# Minibinder design against a Streptomyces histidine kinase

An exposed tryptophan on a β-sheet marked the binding site on this target, a Streptomyces histidine kinase or possibly one domain of it. Phenylalanines, threonines and small side chains lay nearby, with several arginines and a lysine around them. All structures and binding effects described here were computed, not measured.

Target sequence: MTVPDSYPGHNSFPGQGSYSGRESSTGRESSGGREAHPSLNAEIHDLGTHWRQLVQNWVARRNYHTVHDTVSVSLRFDLPEAGRMVTVRFMTTKRLLVAFATDGHFLRQDQLAMAAAASNAWNTEQLIPMLSVWDVRGPRPCLAGVCDLPLTCRITQADFDALANDWVERARQMFSRCHQVFKL

Starting minibinder, 68 residues: SDEEELDLLMDIFLFVLYARQLKAEGADPKEARKEIRAFFKKALKKAEPYWKKNVRRFKRALLRLFEN

Structure prediction before any mutation:
Amino acid sequence: MTVPDSYPGHNSFPGQGSYSGRESSTGRESSGGREAHPSLNAEIHDLGTHWRQLVQNWVARRNYHTVHDTVSVSLRFDLPEAGRMVTVRFMTTKRLLVAFATDGHFLRQDQLAMAAAASNAWNTEQLIPMLSVWDVRGPRPCLAGVCDLPLTCRITQADFDALANDWVERARQMFSRCHQVFKL
Amino acid sequence: SDEEELDLLMDIFLFVLYARQLKAEGADPKEARKEIRAFFKKALKKAEPYWKKNVRRFKRALLRLFEN
């Protein structure tokens, strides 16, 4: 007995626990409420035109705290071992859909060398998200990751969901490792 | 370039989170607004023309956090 809560304001969710569901529609007559339409899930979308809808459909089946504005969709999830929230923000450049991620933890100056080492280790071993220390010479350096996909990509909703889930899980693992192994 | 555009968008992403943290921590509204204006003055100079309207929208939204 689950009450989904997709409204903003609550976002302490596990990273992967919602995948066991099936997308298959049960056969229903004309009055049918269908959870998923097979043609919609199989339809190929031009990412540049439909990225916002793809992201919105993906988050609607999850309990992330979600924020929408004219140019981005953001979501947040718990990193309980660090007592932090990871924020992931989807937006576009001229050519790319990008997902930026940070755990919002601002680094002390004496942590910058370790953060650079952690970034290099992650990038070498895992490739994505591409992790870096941001704002190194500014007042509030922090770790941030980026994933991207060309806007010329054509993709189904199902494949986008798999990609987005992978990106979020990788971001979770990335910040967890930074915290637990590198004490960041 | 694509790299410069990504850098600017990352800057804005991180600054938005920082400003919301300032609000949650009860930062002085006058000082917070000063920081917001300074950041977005630089961001507007860097932004591609097609993105300048969005940069101004971010600035306006963040300034509103500190009006009430």
């Amino acid at each position: 007995m689950t009450v989904p809560d997709s409204y903003p304001g609550h976002n302490s969710f596990p990273g992967q626990g919602s995948y066991s569901g099936r997308e298959s529609s049960t056969g229903r007559e004309s009055s049918g409420g269908r959870e998923a339409h097979p043609s919609l899930n199989a339809e190929i979308h031009d990412l540049g035109t439909h990225w916002r809808q793809l992201v919105q459909n993906w988050v609607a089946r999850r309990n992330y705290h979600t924020v929408h504005d004219t140019v981005s969709v953001s979501l947040r999830f718990d990193l309980p071992e660090a007592g932090r929230m990871v924020t992931v923000r989807f937006m576009t450049t001229k050519r790319l859909l990008v997902a930026f991620a940070t755990d919002g933890h601002f680094l002390r100056q004496d942590q910058l060398a370790m953060a650079a080492a952690a970034s290099n280790a992650w990038n070498t071993e895992q490739l994505i998200p591409m992790l870096s220390v941001w704002d190194v010479r500014g007042p509030r350096p922090c770790l941030a990751g980026v994933c991207d996909l060309p806007l010329t990509c054509r993709i189904t909703q199902a494949d986008f969901d798999a990609l987005a889930n992978d990106w979020v899980e990788r971001a979770r693992q990335m910040f967890s490792r930074c915290h637990q192994v590198f004490k960041l | 370039s694509d790299e410069e555009e990504l850098d600017l968008l990352m800057d804005i992403f991180l600054f938005v989170l920082y400003a919301r943290q300032l609000k949650a921590e009860g930062a002085d509204p006058k000082e917070a607004r000063k920081e917001i204006r300074a950041f977005f003055k630089k961001a507007l100079k860097k932004a591609e023309p097609y993105w300048k309207k969005n940069v101004r929208r971010f600035k306006r939204a963040l300034l509103r956090l500190f009006e009430n």

The binder's first helix lay across the sheet, reaching target Phe100 and the tryptophan, Trp134. Its third helix met the target around Thr70, Val71, Met91 and Lys94. Each variant was made from, and compared with, the best design at that point, called the template.

1. Grafting N54D onto the template was predicted to loosen its grip on the target greatly. Binder Asn54, in the third helix, had rested against target Val71, whereas the mutant could not be placed reliably on the target. Aspartate is about the size of asparagine but charged, and a charge may have been costly beside a nonpolar valine. The starting design remained the template.

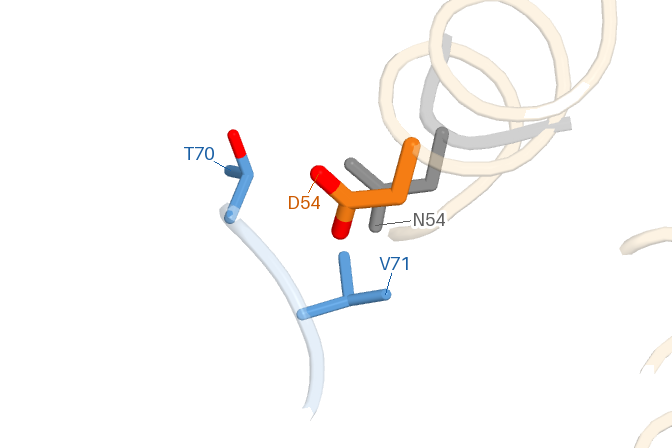
N54D is shown beside target Thr70 and Val71, with the old side chain in gray, the new one in orange and target residues in blue. Only one of the repeated predictions is pictured each time, with dashes for its possible hydrogen bonds; a bond that most other predictions lack is treated as absent in the text.

2. In mutant D2Y+L14W, predicted binding was sharply diminished. Both positions lay in the binder's first helix, where Asp2 had formed a salt bridge with target Arg95 and Leu14 had nestled among target Thr102, Trp134, Cys142 and Ala144. No dependable complex emerged for the mutant. Tyrosine removed a complementary charge, and tryptophan may have overfilled the leucine's space, but the two effects could not be separated. Neither mutation was kept.

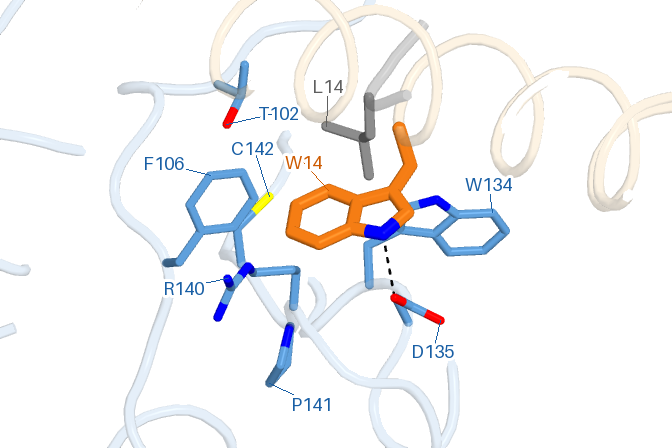
L14W is shown with nearby target residues, including Thr102, Phe106, Trp134 and Cys142.

3. The Q21L variant showed greatly reduced binding in the prediction and was set aside. Binder Gln21, late in the first helix, had leaned on Phe106 in a target loop. Leucine would ordinarily suit an aromatic neighbor, yet the mutant had no well-defined position on the target. A polar side chain may have been preferable at this edge of the interface, although the original contact did not explain the loss.

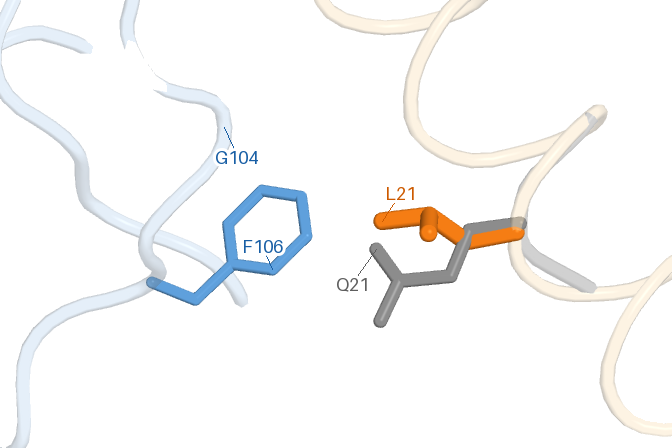
Q21L is shown near target Gly104 and Phe106, with the variant laid onto the earlier design's pose.

4. M10W+F13I pushed predicted binding steeply downward. In the middle of the first helix, binder Met10 had touched target Phe100, Trp134 and Ala144, while binder Phe13 had spread over target Thr87, Arg89, Phe100, Ala101 and Thr102. The mutant gave no trustworthy bound structure. A rigid indole may have crowded the methionine's space, and isoleucine probably covered less of the sheet than a phenyl ring. Either could have been responsible, and both were dropped.

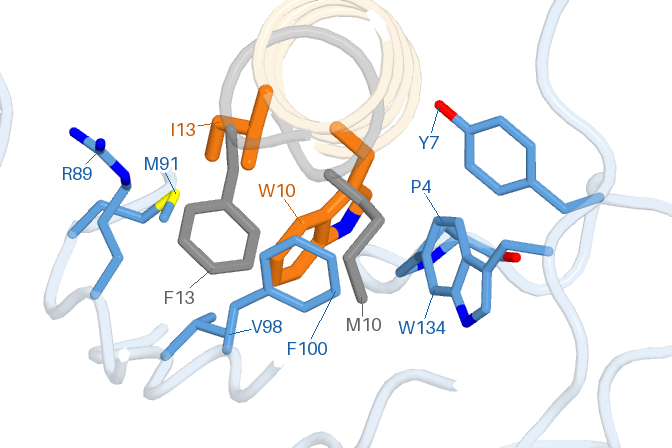
M10W+F13I is shown with target residues including Arg89, Met91, Val98, Phe100 and Trp134.

5. Grafting L17I onto the template was predicted to improve its grip greatly. Binder Leu17, in the first helix, had contacted target Thr87, and isoleucine reached both Thr87 and Thr102. Binder Phe15 also gained a contact with target Arg140. Isoleucine branches closer to the backbone than leucine, which may have seated the helix better against the threonines without sacrificing nonpolar surface. This variant became the template.

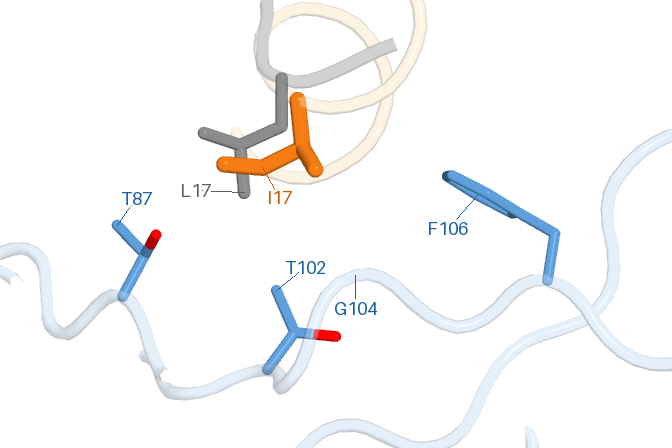
L17I is shown with target Thr87, Thr102, Gly104 and Phe106.

6. In mutant M10G, computed binding was severely diminished. Glycine removed the side chain that had lain among target Phe100, Trp134 and Ala144, and the binding geometry became uncertain. The likely costs were an empty space between the aromatic rings and a less stable first helix, since glycine favors a flexible backbone. The template kept Met10.

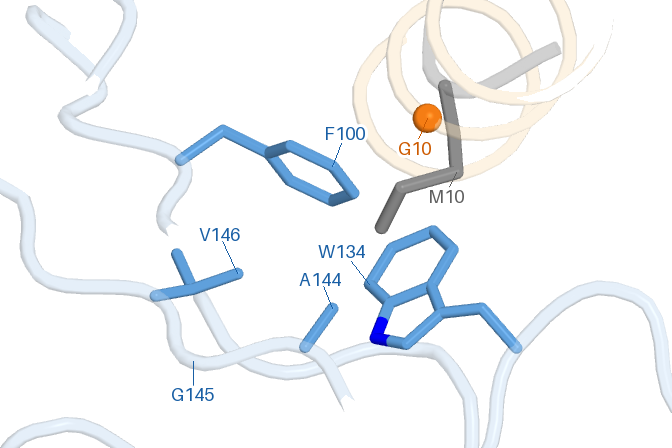
M10G is shown with target Phe100, Trp134, Ala144, Gly145 and Val146.

7. The L6I+L14A variant showed much weaker predicted binding. Binder Leu6, early in the first helix, had sat against target Val98 and Phe100, and binder Leu14 against target Thr102, Trp134, Cys142 and Ala144. The mutant could not be positioned with confidence. L6I preserved size and hydrophobicity, whereas L14A removed most of a well-surrounded side chain. That made the alanine the likelier cause, though this pair did not isolate it. The template was unchanged.

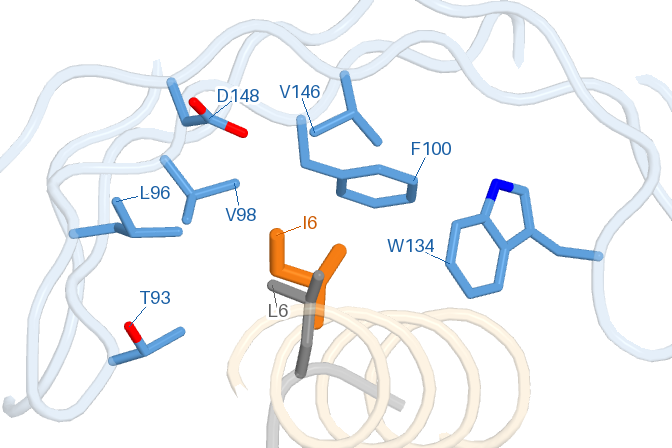
L6I is shown with target residues including Thr93, Leu96, Val98 and Phe100.

8. M10I pushed modelled binding far downward and was discarded. Binder position 10 stayed hydrophobic, but no reliable arrangement replaced the methionine's contacts with target Phe100, Trp134 and Ala144. Together with the glycine and tryptophan variants, this suggested that shape mattered here. A long, flexible, unbranched chain could probably thread between the rings in a way that isoleucine could not.

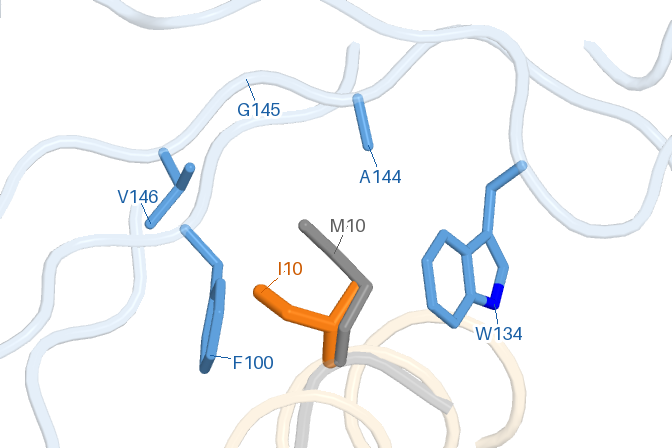
M10I is shown near target Phe100, Trp134 and Ala144, with the variant laid onto the earlier design's pose.

9. Grafting Q21E+F58H onto the template loosened its predicted grip. Binder Gln21 had touched target Phe106 and hydrogen-bonded to the backbone of target Gly104, while binder Phe58, in the third helix, had covered target Val71. The mutant was modelled in a different orientation. Its Glu21 made hydrogen bonds to target Thr93 and the backbone of Lys94 and Arg95, and its His58 met target Trp134 and hydrogen-bonded to Asp135. Losing a nonpolar contact at Val71 may have encouraged the move, but neither mutation was tested alone. The pair was not retained.

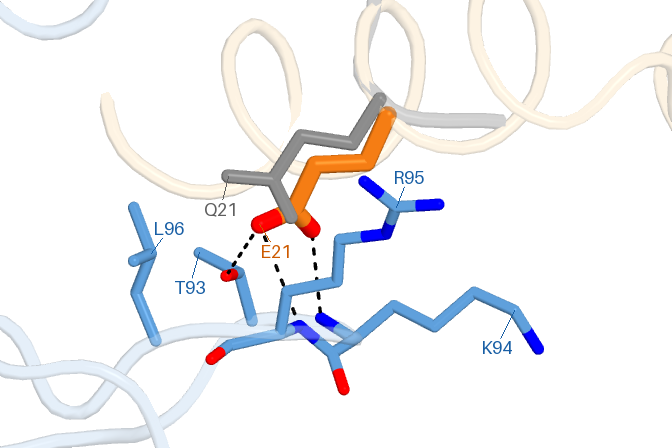
Q21E is shown with target Thr93, Lys94, Arg95 and Leu96, with the old binder laid onto the new pose.

10. In mutant D7K+Y50R, predicted binding was greatly diminished. Binder Lys7, in the first helix, still touched target Trp134 as the aspartate had. In the third helix, binder Tyr50 had lain against target Lys94, but arginine found no lasting partner, perhaps because the two positive charges repelled each other. The binder shifted: its Leu6 and Leu9 left target Phe100, its Leu14 reached that ring, and its Met10 traded target Ala144 for Val146. The template stayed as it was.

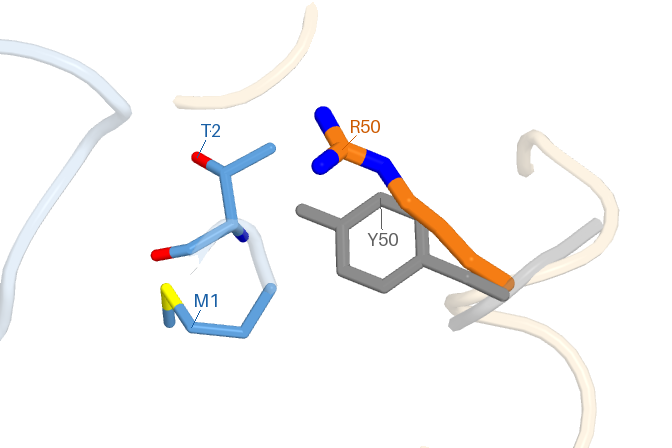
Y50R is shown with target Met1 and Thr2, with the old binder laid onto the new pose.

11. The D7K+E48P variant showed sharply reduced binding in the computation and was rejected. Binder Asp7 had contacted target Trp134, and Glu48, in a binder loop, had only grazed target Lys94. The mutant's placement was unresolved, and those modest contacts did not account for so large a loss. Proline may have distorted the loop, or the added net positive charge may have suited this basic site poorly.

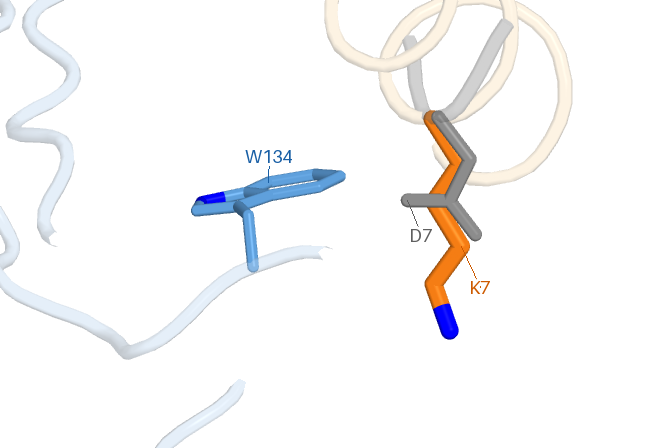
D7K is shown beside target Trp134.

12. L6I+R20E pushed predicted binding upward. Binder Ile6 kept the leucine's contacts with target Val98 and Phe100. Further along the first helix, binder Arg20 had lacked a consistent partner, whereas glutamate formed a salt bridge with target Arg76. That new pairing was the most plausible source of the gain, although the mutations were not tested separately. Tolerance of Ile6 here also strengthened the suspicion against L14A in variant 7. Both L6I and R20E joined L17I in the template.

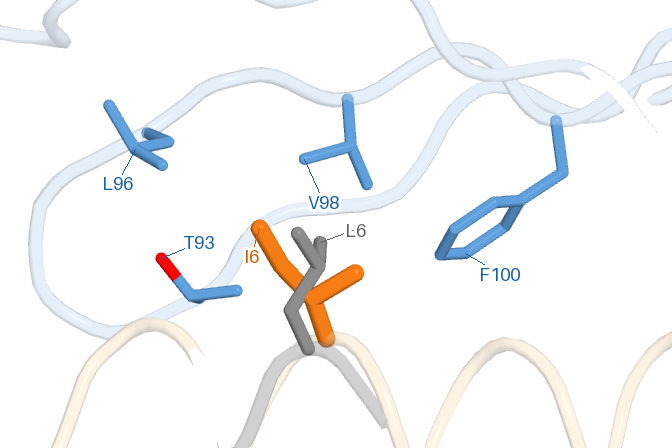
L6I is shown with target Thr93, Leu96, Val98 and Phe100.

13. Grafting D7K+Q21E onto the template left its predicted grip about the same. Binder Lys7 stayed against target Trp134, and binder Glu21 stayed against target Phe106 but lost the hydrogen bond to the Gly104 backbone. Binder Glu5 gained a salt bridge with target Lys94, while binder Asp11 and Phe58 lost contact with target Trp134 and Met91, respectively. The result pointed toward F58H, Y50R and E48P as the main liabilities in variants 9 to 11, although the template had since changed and the two opposite charge changes here might have offset each other. The pair was not carried forward.

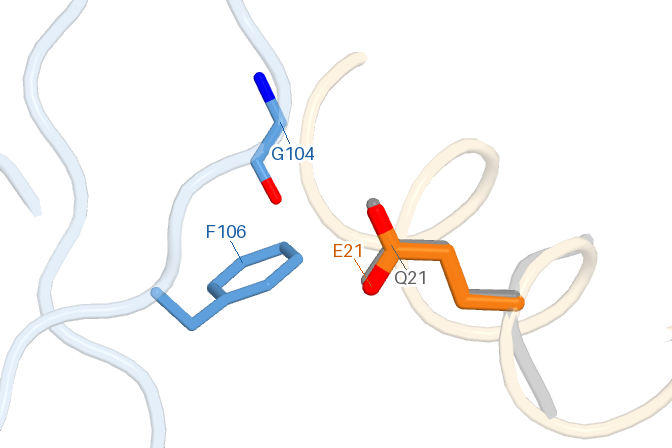
Q21E is shown with target Gly104 and Phe106.

14. In mutant V16E, predicted binding was enhanced. Binder Val16, in the first helix, had only brushed target Arg89, and the longer, negatively charged glutamate formed a salt bridge with it. Binder Glu5 also paired with target Lys94. These charge pairs apparently outweighed the contacts lost between binder Asp11, Asn54 and Phe58 and target Trp134, Val71 and Met91, respectively. This variant became the template.

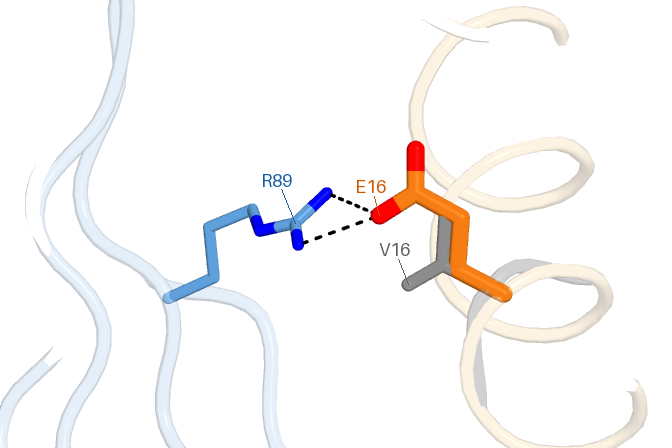
V16E is shown beside target Arg89.

15. The R57I variant showed reduced binding in the prediction. Binder Arg57, in the third helix, had rested on target Thr70 and hydrogen-bonded to it, while the shorter, nonpolar isoleucine scarcely reached that residue. A new contact between binder Trp51 and target Thr92 apparently did not make up for the lost reach and hydrogen bond. The template kept Arg57.

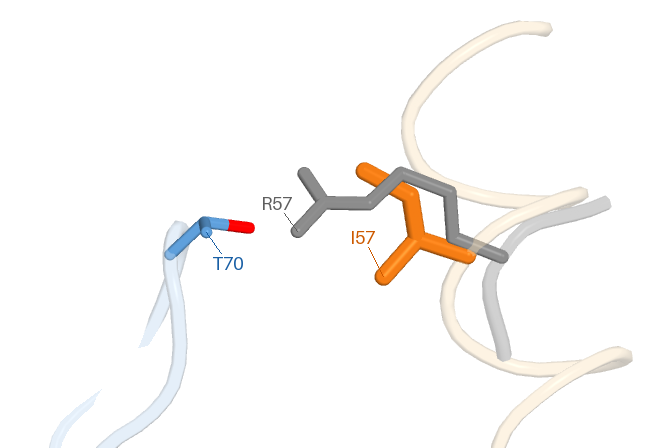
R57I is shown beside target Thr70.

The best design overall was variant 14, which differed from the start by L6I+V16E+L17I+R20E. It was predicted to bind far better than the starting design, and its interface was modelled with confidence.

Final sequence: SDEEEIDLLMDIFLFEIYAEQLKAEGADPKEARKEIRAFFKKALKKAEPYWKKNVRRFKRALLRLFEN

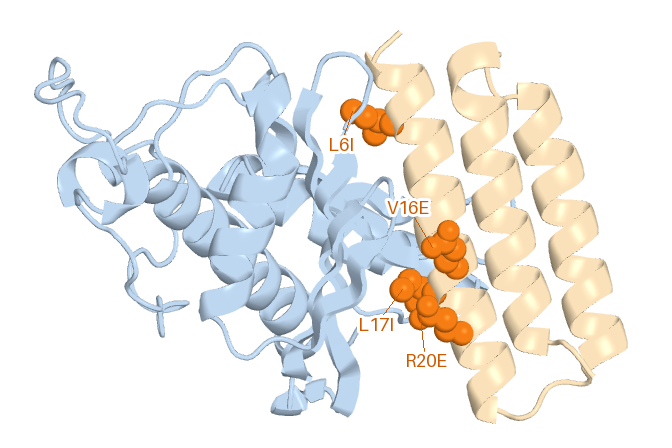
The whole final complex is shown with the target in pale blue, the binder in pale orange and the side chains that differ from the start as orange spheres.

The predictions favored a helix with a closely fitted nonpolar face against the target's sheet. Binder Met10 and Leu14 lay beside target Trp134, while binder Ile6, Leu9 and Phe13 gathered around target Phe100. The preferred side chains were a flexible methionine at binder position 10 and isoleucine over leucine at 17. An aromatic ring at 13 and a leucine-sized group at 14 also appeared important, though that evidence came only from paired mutations.

Around this core, the predictions favored acidic binder residues facing the target's basic ones: Glu16 opposite Arg89 and probably Glu20 opposite Arg76, alongside Asp2 opposite Arg95 and both Glu5 and Glu48 opposite Lys94. They also favored keeping a polar residue at binder position 21, a neutral asparagine at 54, a long hydrogen-bonding side chain at 57 and, less certainly, Tyr50 and Phe58. The changes to avoid were shrinking, enlarging or reshaping the core at 10, 13 and 14, placing aliphatic residues at 21 or 57, adding a negative charge at 54, and probably introducing proline at 48 or arginine at 50.